# Substitutions in a nanobody directed at UPF0235 protein GQ61_02030

The nanobody covered a surface of strands, adjoining loops and helical residues on UPF0235 protein GQ61_02030 from Candidatus Nucleicultrix amoebiphila. All structures and outcomes below came from a structural model and remain predictions, unverified by experiment.

Target sequence: MKTTKGYKLFIRLTPRSSKDKMGEIIMDREQSYIKIYVRALPEDNKANQALISFLSKTLKVPKSNIDIITGHTSRFKVLEIQGEIKNNLALFNR

Starting nanobody: QVQLVESGGGSVQAGGSLRLSCAASGSTSSIDIMGWYRQAPGKQRELVAAIPSLGATKYADFVKGRFTISRDNAKNTVYLQMNSLKPEDTAVYYCKARTNGIIGSGEAKDYWGQGTQVTVSS

Computed backbone of the complex, before any changes:
Amino acid sequence: MKTTKGYKLFIRLTPRSSKDKMGEIIMDREQSYIKIYVRALPEDNKANQALISFLSKTLKVPKSNIDIITGHTSRFKVLEIQGEIKNNLALFNR
Amino acid sequence: QVQLVESGGGSVQAGGSLRLSCAASGSTSSIDIMGWYRQAPGKQRELVAAIPSLGATKYADFVKGRFTISRDNAKNTVYLQMNSLKPEDTAVYYCKARTNGIIGSGEAKDYWGQGTQVTVSS
């Protein structure tokens, strides 16, 4: 078995924020998303790169294990994350 | 596998109230969104209300404050308090559960209950 630990993460990205942070959980079209704020501007893939960097630090996985699989040019994104993140799932249950 | 069992349906006169319950059993730890849908004869099934594990509830526009969805996570049960019922609310009401909230492994799955009849007479 090559890997058994692929996770899909649903986020809504807000660039041009005062700090990088997790925000509230929202529901859109019957799917929950977590709002994530990044300081980076939206241009030249900067917001996407800042998002990946923020998640890498927050979930303690290498950046190379985090891919945007849908929504490269949309605020609503789905990411795929490889690796063990079980200890960090509690960060989303408040 | 998740099983959903609805209860609380029945007949009432217009202006009356009913409280629907839906209990989830089985592999419930992955459930995120629970909700209520309804289907009247000759109509498509439509959302009534949805409640995620975390975050804000959602109501269809026709609810207009008459219904309240709530959830007891310890019992894996969702409720729909329906007040000021109208004949137009007559339908089969279905419970739905969706797995994998903002993060999850594999594909999200939807589970449906058997439905409970609500009949509102004028």
């Amino acid at each position: 078995m090559k890997t058994t630990k692929g996770y899909k993460l649903f986020i809504r990205l807000t660039p041009r924020s005062s700090k990088d942070k997790m925000g509230e959980i929202i529901m859109d079209r019957e799917q929950s998303y977590i709002k994530i704020y990044v300081r980076a501007l939206p241009e030249d893939n900067k917001a996407n790169q800042a998002l990946i960097s923020f998640l890498s630090k927050t979930l303690k996985v290498p950046k190379s294990n985090i891919d945007i699989i849908t929504g490269h040019t949309s605020r609503f994104k789905v990411l795929e994350i490889q690796g063990e993140i079980k200890n960090n799932l509690a960060l989303f249950n408040r | 596998q998740v099983q959903l069992v609805e209860s609380g349906g029945g007949s009432v006169q217009a202006g009356g109230s009913l409280r629907l319950s839906c209990a989830a059993s089985g592999s419930t730890s992955s459930i995120d969104i629970m909700g209520w849908y309804r289907q009247a004869p000759g109509k498509q099934r439509e959302l009534v209300a949805a409640i995620p594990s975390l975050g804000a509830t959602k109501y269809a526009d026709f609810v207009k404050g008459r219904f309240t969805i709530s959830r007891d996570n310890a019992k894996n049960t969702v409720y729909l308090q329906m007040n000021s019922l109208k004949p137009e609310d007559t339908a089969v009401y279905y419970c739905k559960a969706r797995t994998n909230g903002i993060i999850g492994s594999g594909e999200a799955k939807d589970y449906w209950g058997q439905g409970t009849q609500v009949t509102v007479s004028s």

Residues are numbered sequentially along each chain, not by an antibody scheme. The binder's CDR3 paired with the target strand bearing K8 and F10 and reached the helical L89 and F92. CDR1 and CDR2 lay over the target stretch from I25 to S32. Each variant was made from, and compared with, the incumbent, the best design up to that point.

## L to T at position 54

Changing L to T in CDR2 had a strongly negative predicted effect. L54 had packed against target I25, N93 and R94, whereas the variant could not be placed reliably. Threonine branches next to the backbone, which may have suited this loop poorly.

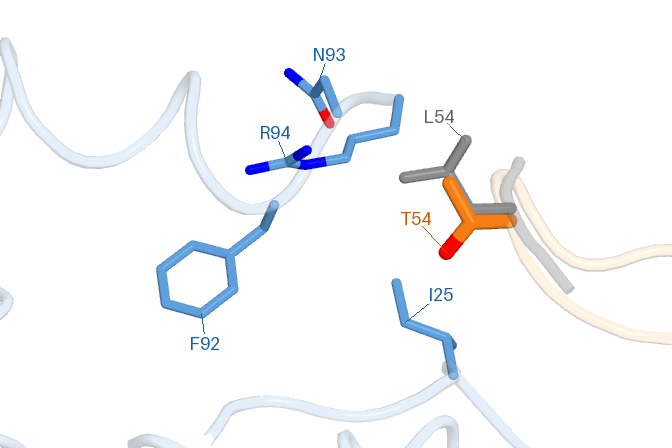
L to T at position 54, laid onto the earlier pose near target I25, N93 and R94, with the old side chain gray, the new one orange and the target blue. Each close-up shows one of several predicted models, with close polar atoms joined by dashes; the discussion ignores those that don't recur across predictions.

## P to N at position 52 and R to K at position 98

This pair ranked better and became the incumbent. In CDR2, P52 had rested on target M27; the amide of N52 instead hydrogen-bonded to target S32. In CDR3, K98 kept arginine's hydrogen bond to target Q31 and added one to the backbone of target E30. Either new bond may have helped, although binder L54 lost contact with target N93.

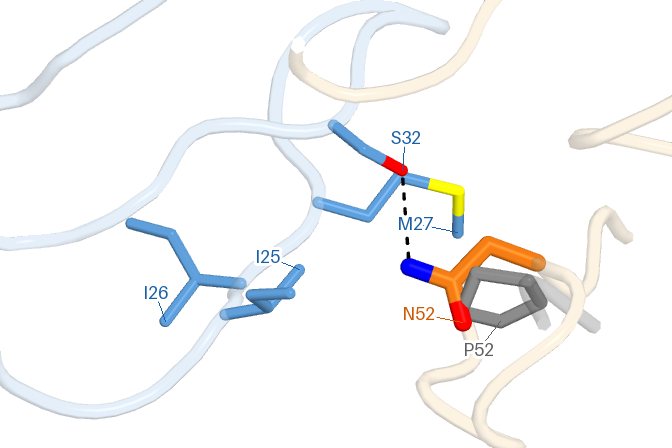
P to N at position 52, with target I25, M27 and S32.

## D to E at position 32 and I to L at position 33

Together, these CDR1 substitutions were far inferior by the score, and left the complex uncertain. Binder D32 had hydrogen-bonded to target S32, and I33 had packed on target M27, E30 and Q31. Both substitutions preserved chemical character, suggesting that length or shape mattered at one or both positions.

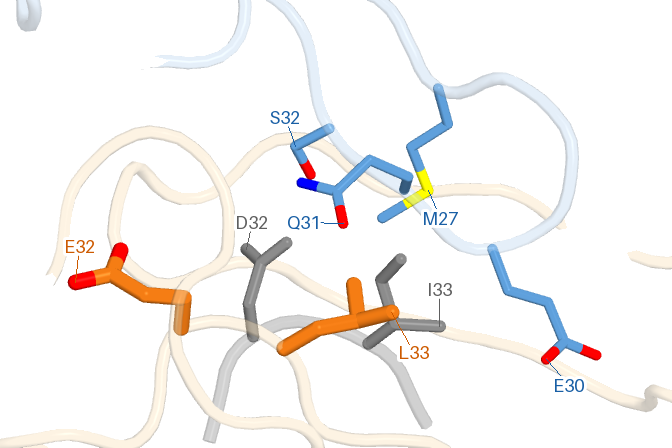
D to E at position 32 and I to L at position 33, with target M27, E30, Q31 and S32.

## I to L at position 102 and I to D at position 103

The variant with both CDR3 isoleucines replaced ranked much worse and had no dependable pose. I102 had packed among target I25, S32, Y33, I34 and F92, and I103 against target Y7, L9, L89 and F92. Burying aspartate in that greasy patch would probably be costly, though leucine may also have contributed.

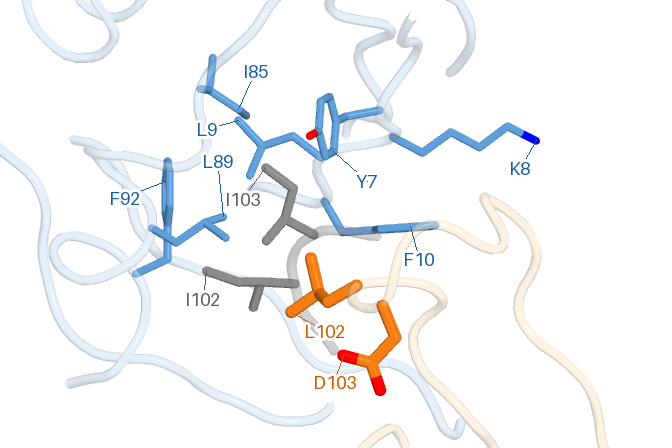
I to L at position 102 and I to D at position 103, laid onto the earlier pose near target Y7, L9, L89 and F92.

## N to D at position 52 and I to L at position 103

The predicted effect of this combination was sharply negative, with no trustworthy placement. Aspartate removed the donor group from binder N52, a partner of target S32, and added a charge. Leucine reshaped the side chain facing target L89 and F92. Either could have been responsible.

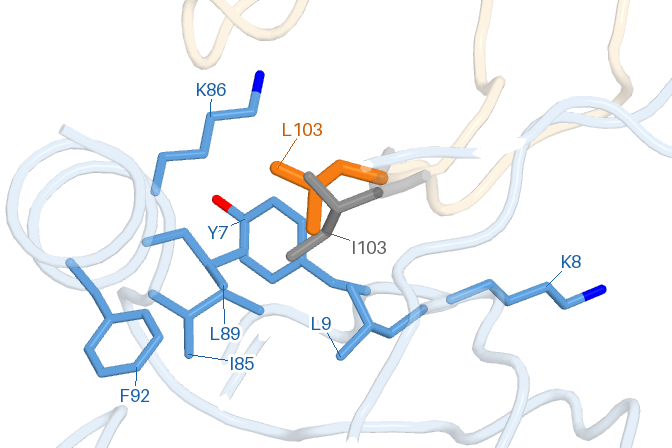
I to L at position 103, with target Y7, L9, L89 and F92.

## N to P at position 52

Restoring proline ranked worse. The hydrogen bond to target S32 gave way to the original packing on target M27. Because binder K98 remained, the comparison showed that asparagine at position 52 made a contribution of its own.

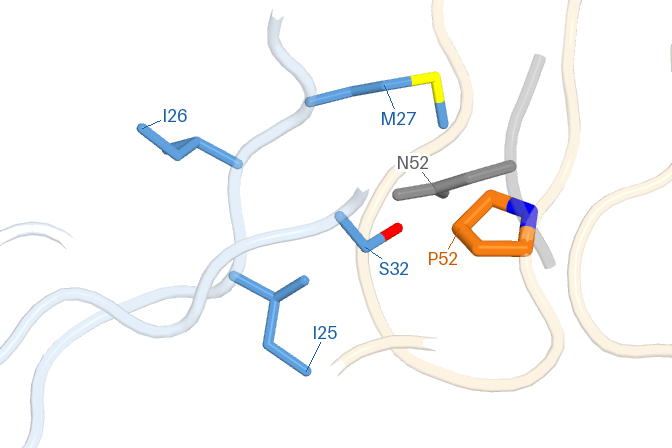
N to P at position 52, with target M27 and S32.

## I to D at position 33 and S to Q at position 105

This double substitution was markedly inferior by the score, and its position on the target was unresolved. Aspartate replaced a hydrophobic contact beside target E30, plausibly introducing repulsion. In CDR3, glutamine added bulk where S105 had lain against target Y7.

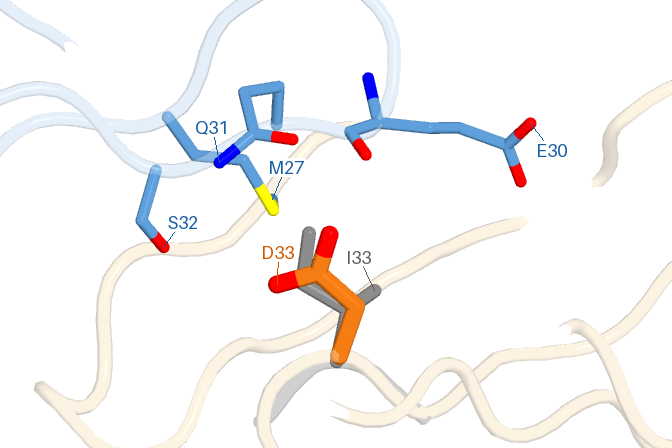
I to D at position 33, laid onto the earlier pose near target M27, E30 and Q31.

## K to W at position 96 and K to N at position 98

Replacing both CDR3 lysines ranked far worse and gave no credible complex. K96 had formed a salt bridge with target E30, while K98 had bonded to its backbone and to target Q31. The acidic loop thus lost two positive partners, a likely reason for the decline.

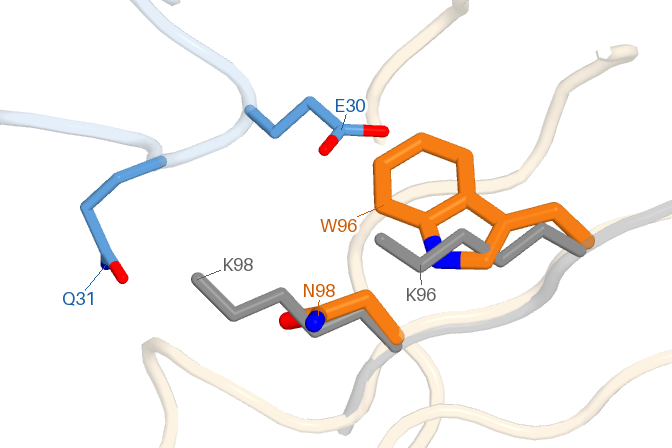
K to W at position 96 and K to N at position 98, laid onto the earlier pose near target E30 and Q31.

## D to S at position 32

Serine alone at this CDR1 position had a large negative predicted effect, and the model no longer settled on a pose. Though polar, it is shorter than aspartate and uncharged, so it may have been unable to sustain the hydrogen bond to target S32.

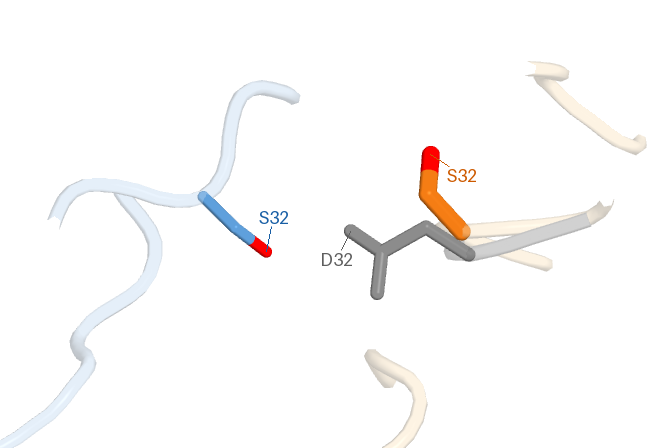
D to S at position 32, laid onto the earlier pose near target S32.

## N to S at position 100 and I to S at position 102

With these two CDR3 serines, the design ranked much worse and could not be positioned with confidence. N100 had only grazed target Q31, whereas I102 had occupied the space among target I25, I34 and F92. Losing that hydrophobic packing was the likelier cause, but it was not isolated.

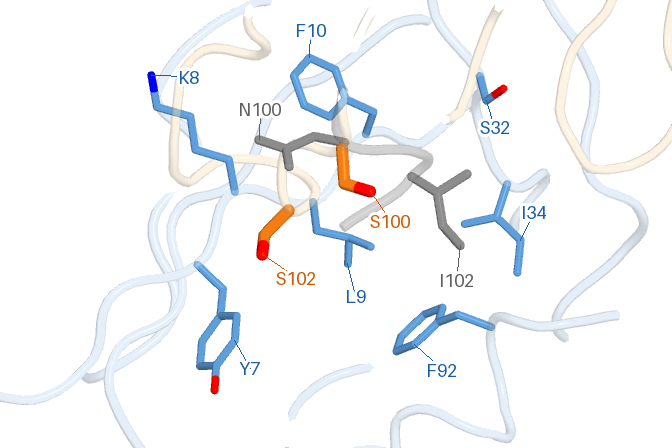
N to S at position 100 and I to S at position 102, laid onto the earlier pose near target F10, I34 and F92.

## I to V at position 102

Valine was superior by the score and was carried forward. It kept the backbone hydrogen bond with target F10 and the packing on target I25, S32, Y33, I34 and F92. The unchanged contacts did not explain the gain; a smaller side chain with the same strand-favoring branch may have fitted more easily.

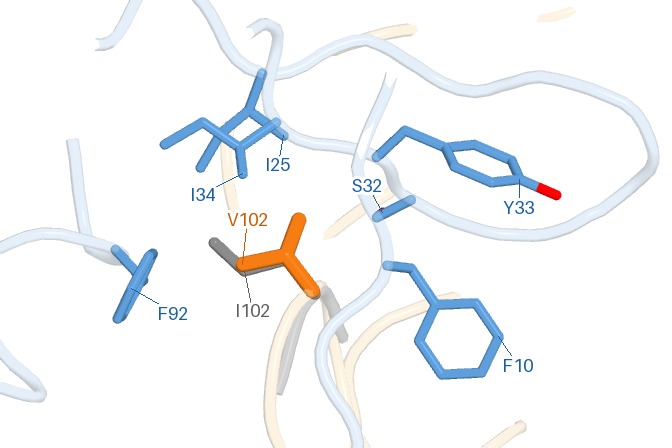
I to V at position 102, with target F10, I25, I34 and F92.

## D to F at position 32 and N to G at position 52

The predicted effect of these substitutions was heavily negative, and no reliable pose emerged. Binder D32 and N52 had both hydrogen-bonded to target S32. Neither a phenyl ring nor glycine can supply such a side-chain bond.

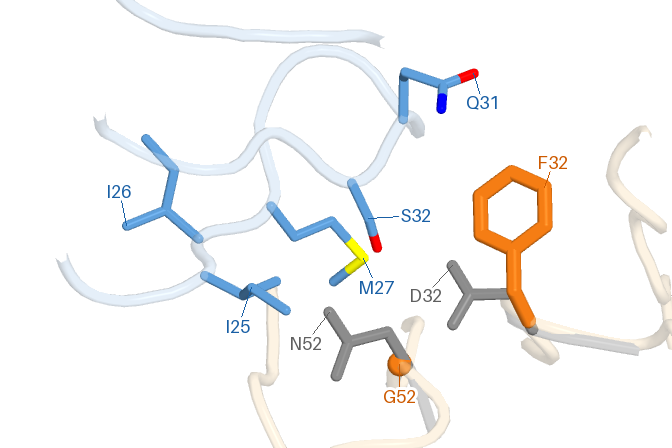
D to F at position 32 and N to G at position 52, laid onto the earlier pose near target M27, Q31 and S32.

## D to Y at position 32 and A to L at position 56

This pair ranked far below the incumbent, its placement uncertain. Tyrosine put a large ring in place of the carboxylate bonded to target S32. Leucine enlarged a CDR2 residue that had only brushed target M27. Crowding at either site was possible.

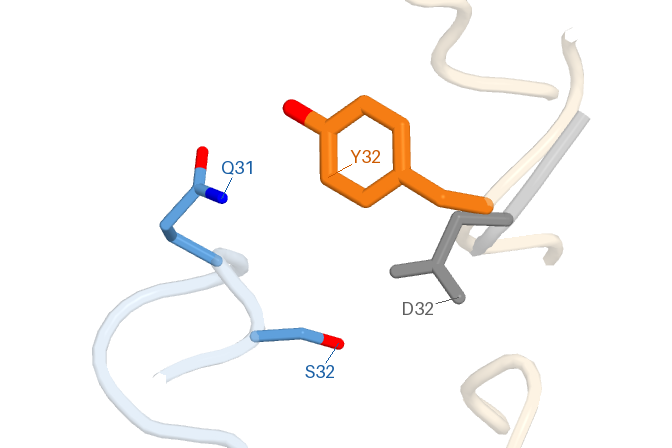
D to Y at position 32, laid onto the earlier pose near target Q31 and S32.

## I to T at position 33

Threonine was inferior by the score. It still packed on target E30 and gained a hydrogen bond to that residue's backbone, but lost isoleucine's contacts with target M27 and Q31. Binder K98 also lost its bond to the E30 backbone, so one hydrogen bond apparently displaced another at the expense of packing.

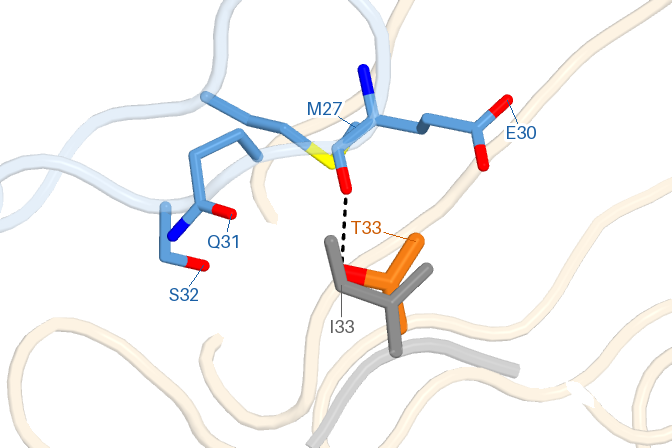
I to T at position 33, with target M27, E30 and Q31.

## G to D at position 101 and I to L at position 103

These CDR3 substitutions ranked much worse, without a convincing pose. The backbone of G101 had bonded to target Q31, perhaps in a conformation that disfavored a side chain. Leucine again altered the contact with target L89 and F92, and again its share could not be separated.

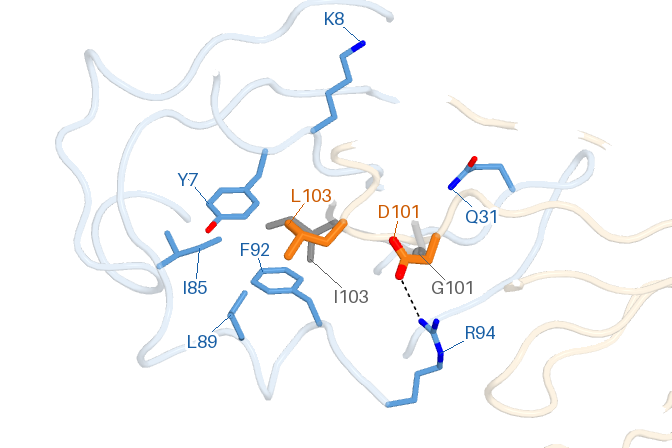
G to D at position 101 and I to L at position 103, with target Y7, Q31, L89 and F92.

## T to S at position 57

The predicted effect of serine was about neutral, and the incumbent stayed. Both residues made only marginal contact with target M27, so the methyl group at this CDR2 position seemed dispensable.

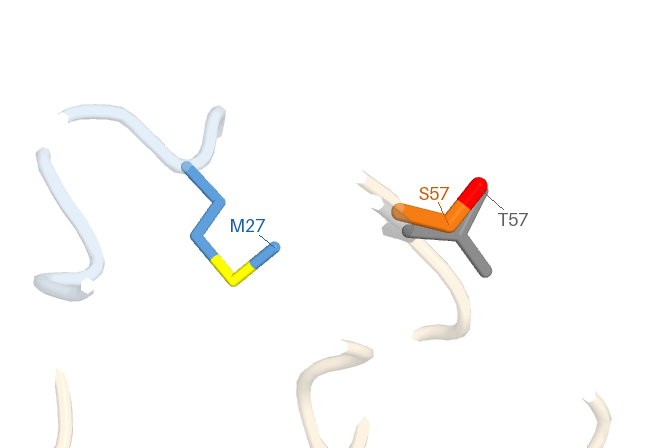
T to S at position 57, with target M27.

## A to L at position 56

On its own, leucine was far inferior by the score. Where alanine had skimmed target M27, it reached target I25, I26 and R94, but binder A50 lost its packing on M27. The added bulk may have shifted CDR2, and could have sufficed to explain the earlier result alongside tyrosine at position 32.

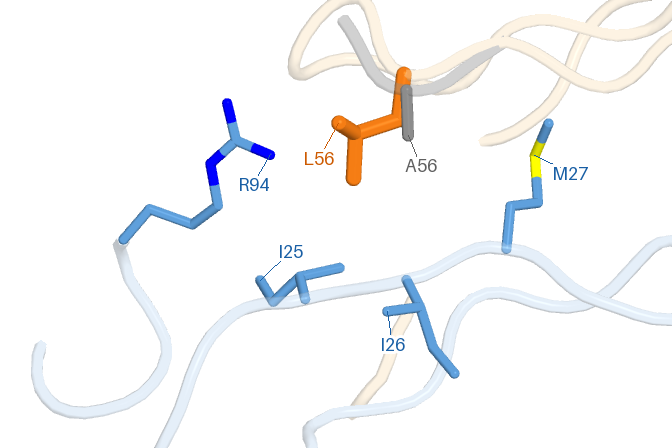
A to L at position 56, with target I25, I26, M27 and R94.

## K to G at position 98 and G to Q at position 104

This CDR3 variant ranked far worse. Glycine abandoned the bonds of K98 to target E30 and Q31. Q104 retained the backbone bond with target K8, packed on target F10 and bonded to Q31, while binder N100 gained contacts with target Q31 and S32. However, binder I103 lost target L9 and L89, suggesting a rearranged loop whose new contacts did not compensate.

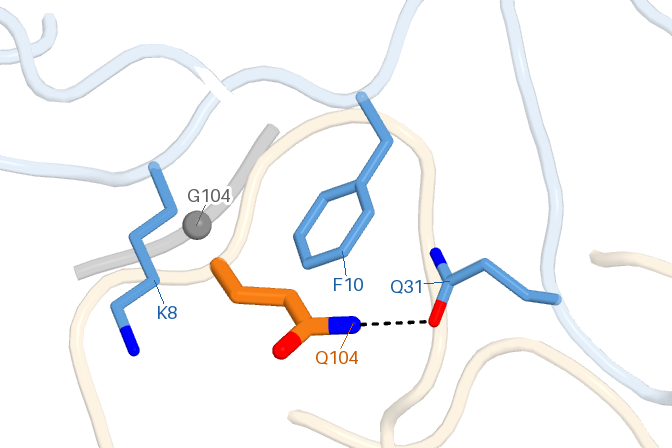
G to Q at position 104, with target K8, F10 and Q31.

## L to N at position 54

Asparagine had a positive predicted effect and became the incumbent. It kept leucine's packing on target I25 and gave up that on target R94, so the contacts offered no clear explanation. Asparagine resembles leucine in shape and readily adopts turn conformations, which might explain why it succeeded where threonine had not.

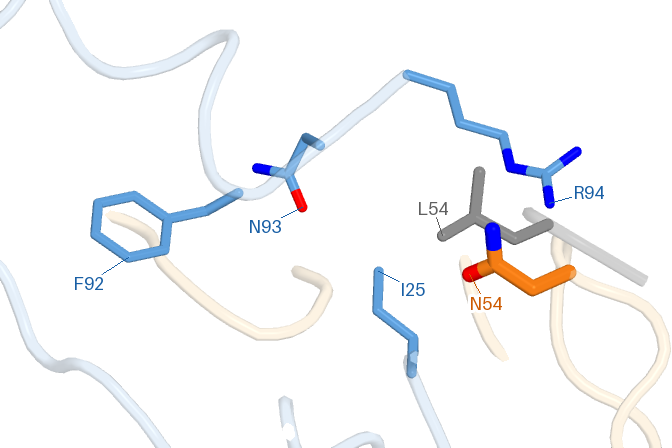
L to N at position 54, with target I25 and R94.

## The resulting design

The best design carried P to N at position 52, L to N at position 54, R to K at position 98 and I to V at position 102. It ranked far better than the start and had a confident predicted interface, in which binder N52 both bonded to target S32 and packed on target M27.

Final nanobody: QVQLVESGGGSVQAGGSLRLSCAASGSTSSIDIMGWYRQAPGKQRELVAAINSNGATKYADFVKGRFTISRDNAKNTVYLQMNSLKPEDTAVYYCKAKTNGVIGSGEAKDYWGQGTQVTVSS

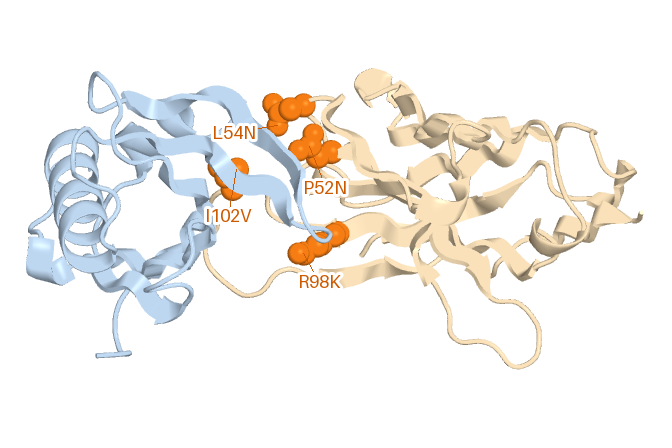
The final complex, with the target pale blue, the binder pale orange and the substituted side chains as orange spheres.

## What the predictions favor

The predictions favored a CDR3 whose backbone paired with target F10 and K8 through positions 102 and 104. Its branched hydrophobic side chains faced the patch around target F92: valine, in preference to isoleucine, at 102, and isoleucine at 103, although no alternative there was tested alone.

Around target E30, Q31 and S32, the favored binder had a polar network of D32, Y37, N52, K96 and K98, with hydrophobic I33 against target M27. Asparagine suited position 54, and a small residue suited 56.

The clearest substitutions to avoid were serine at 32, threonine at 33 or 54, proline at 52 and leucine at 56. Combinations that removed the lysines, replaced the CDR3 glycines or put polar residues at 102 or 103 were also disfavored, even when new contacts formed.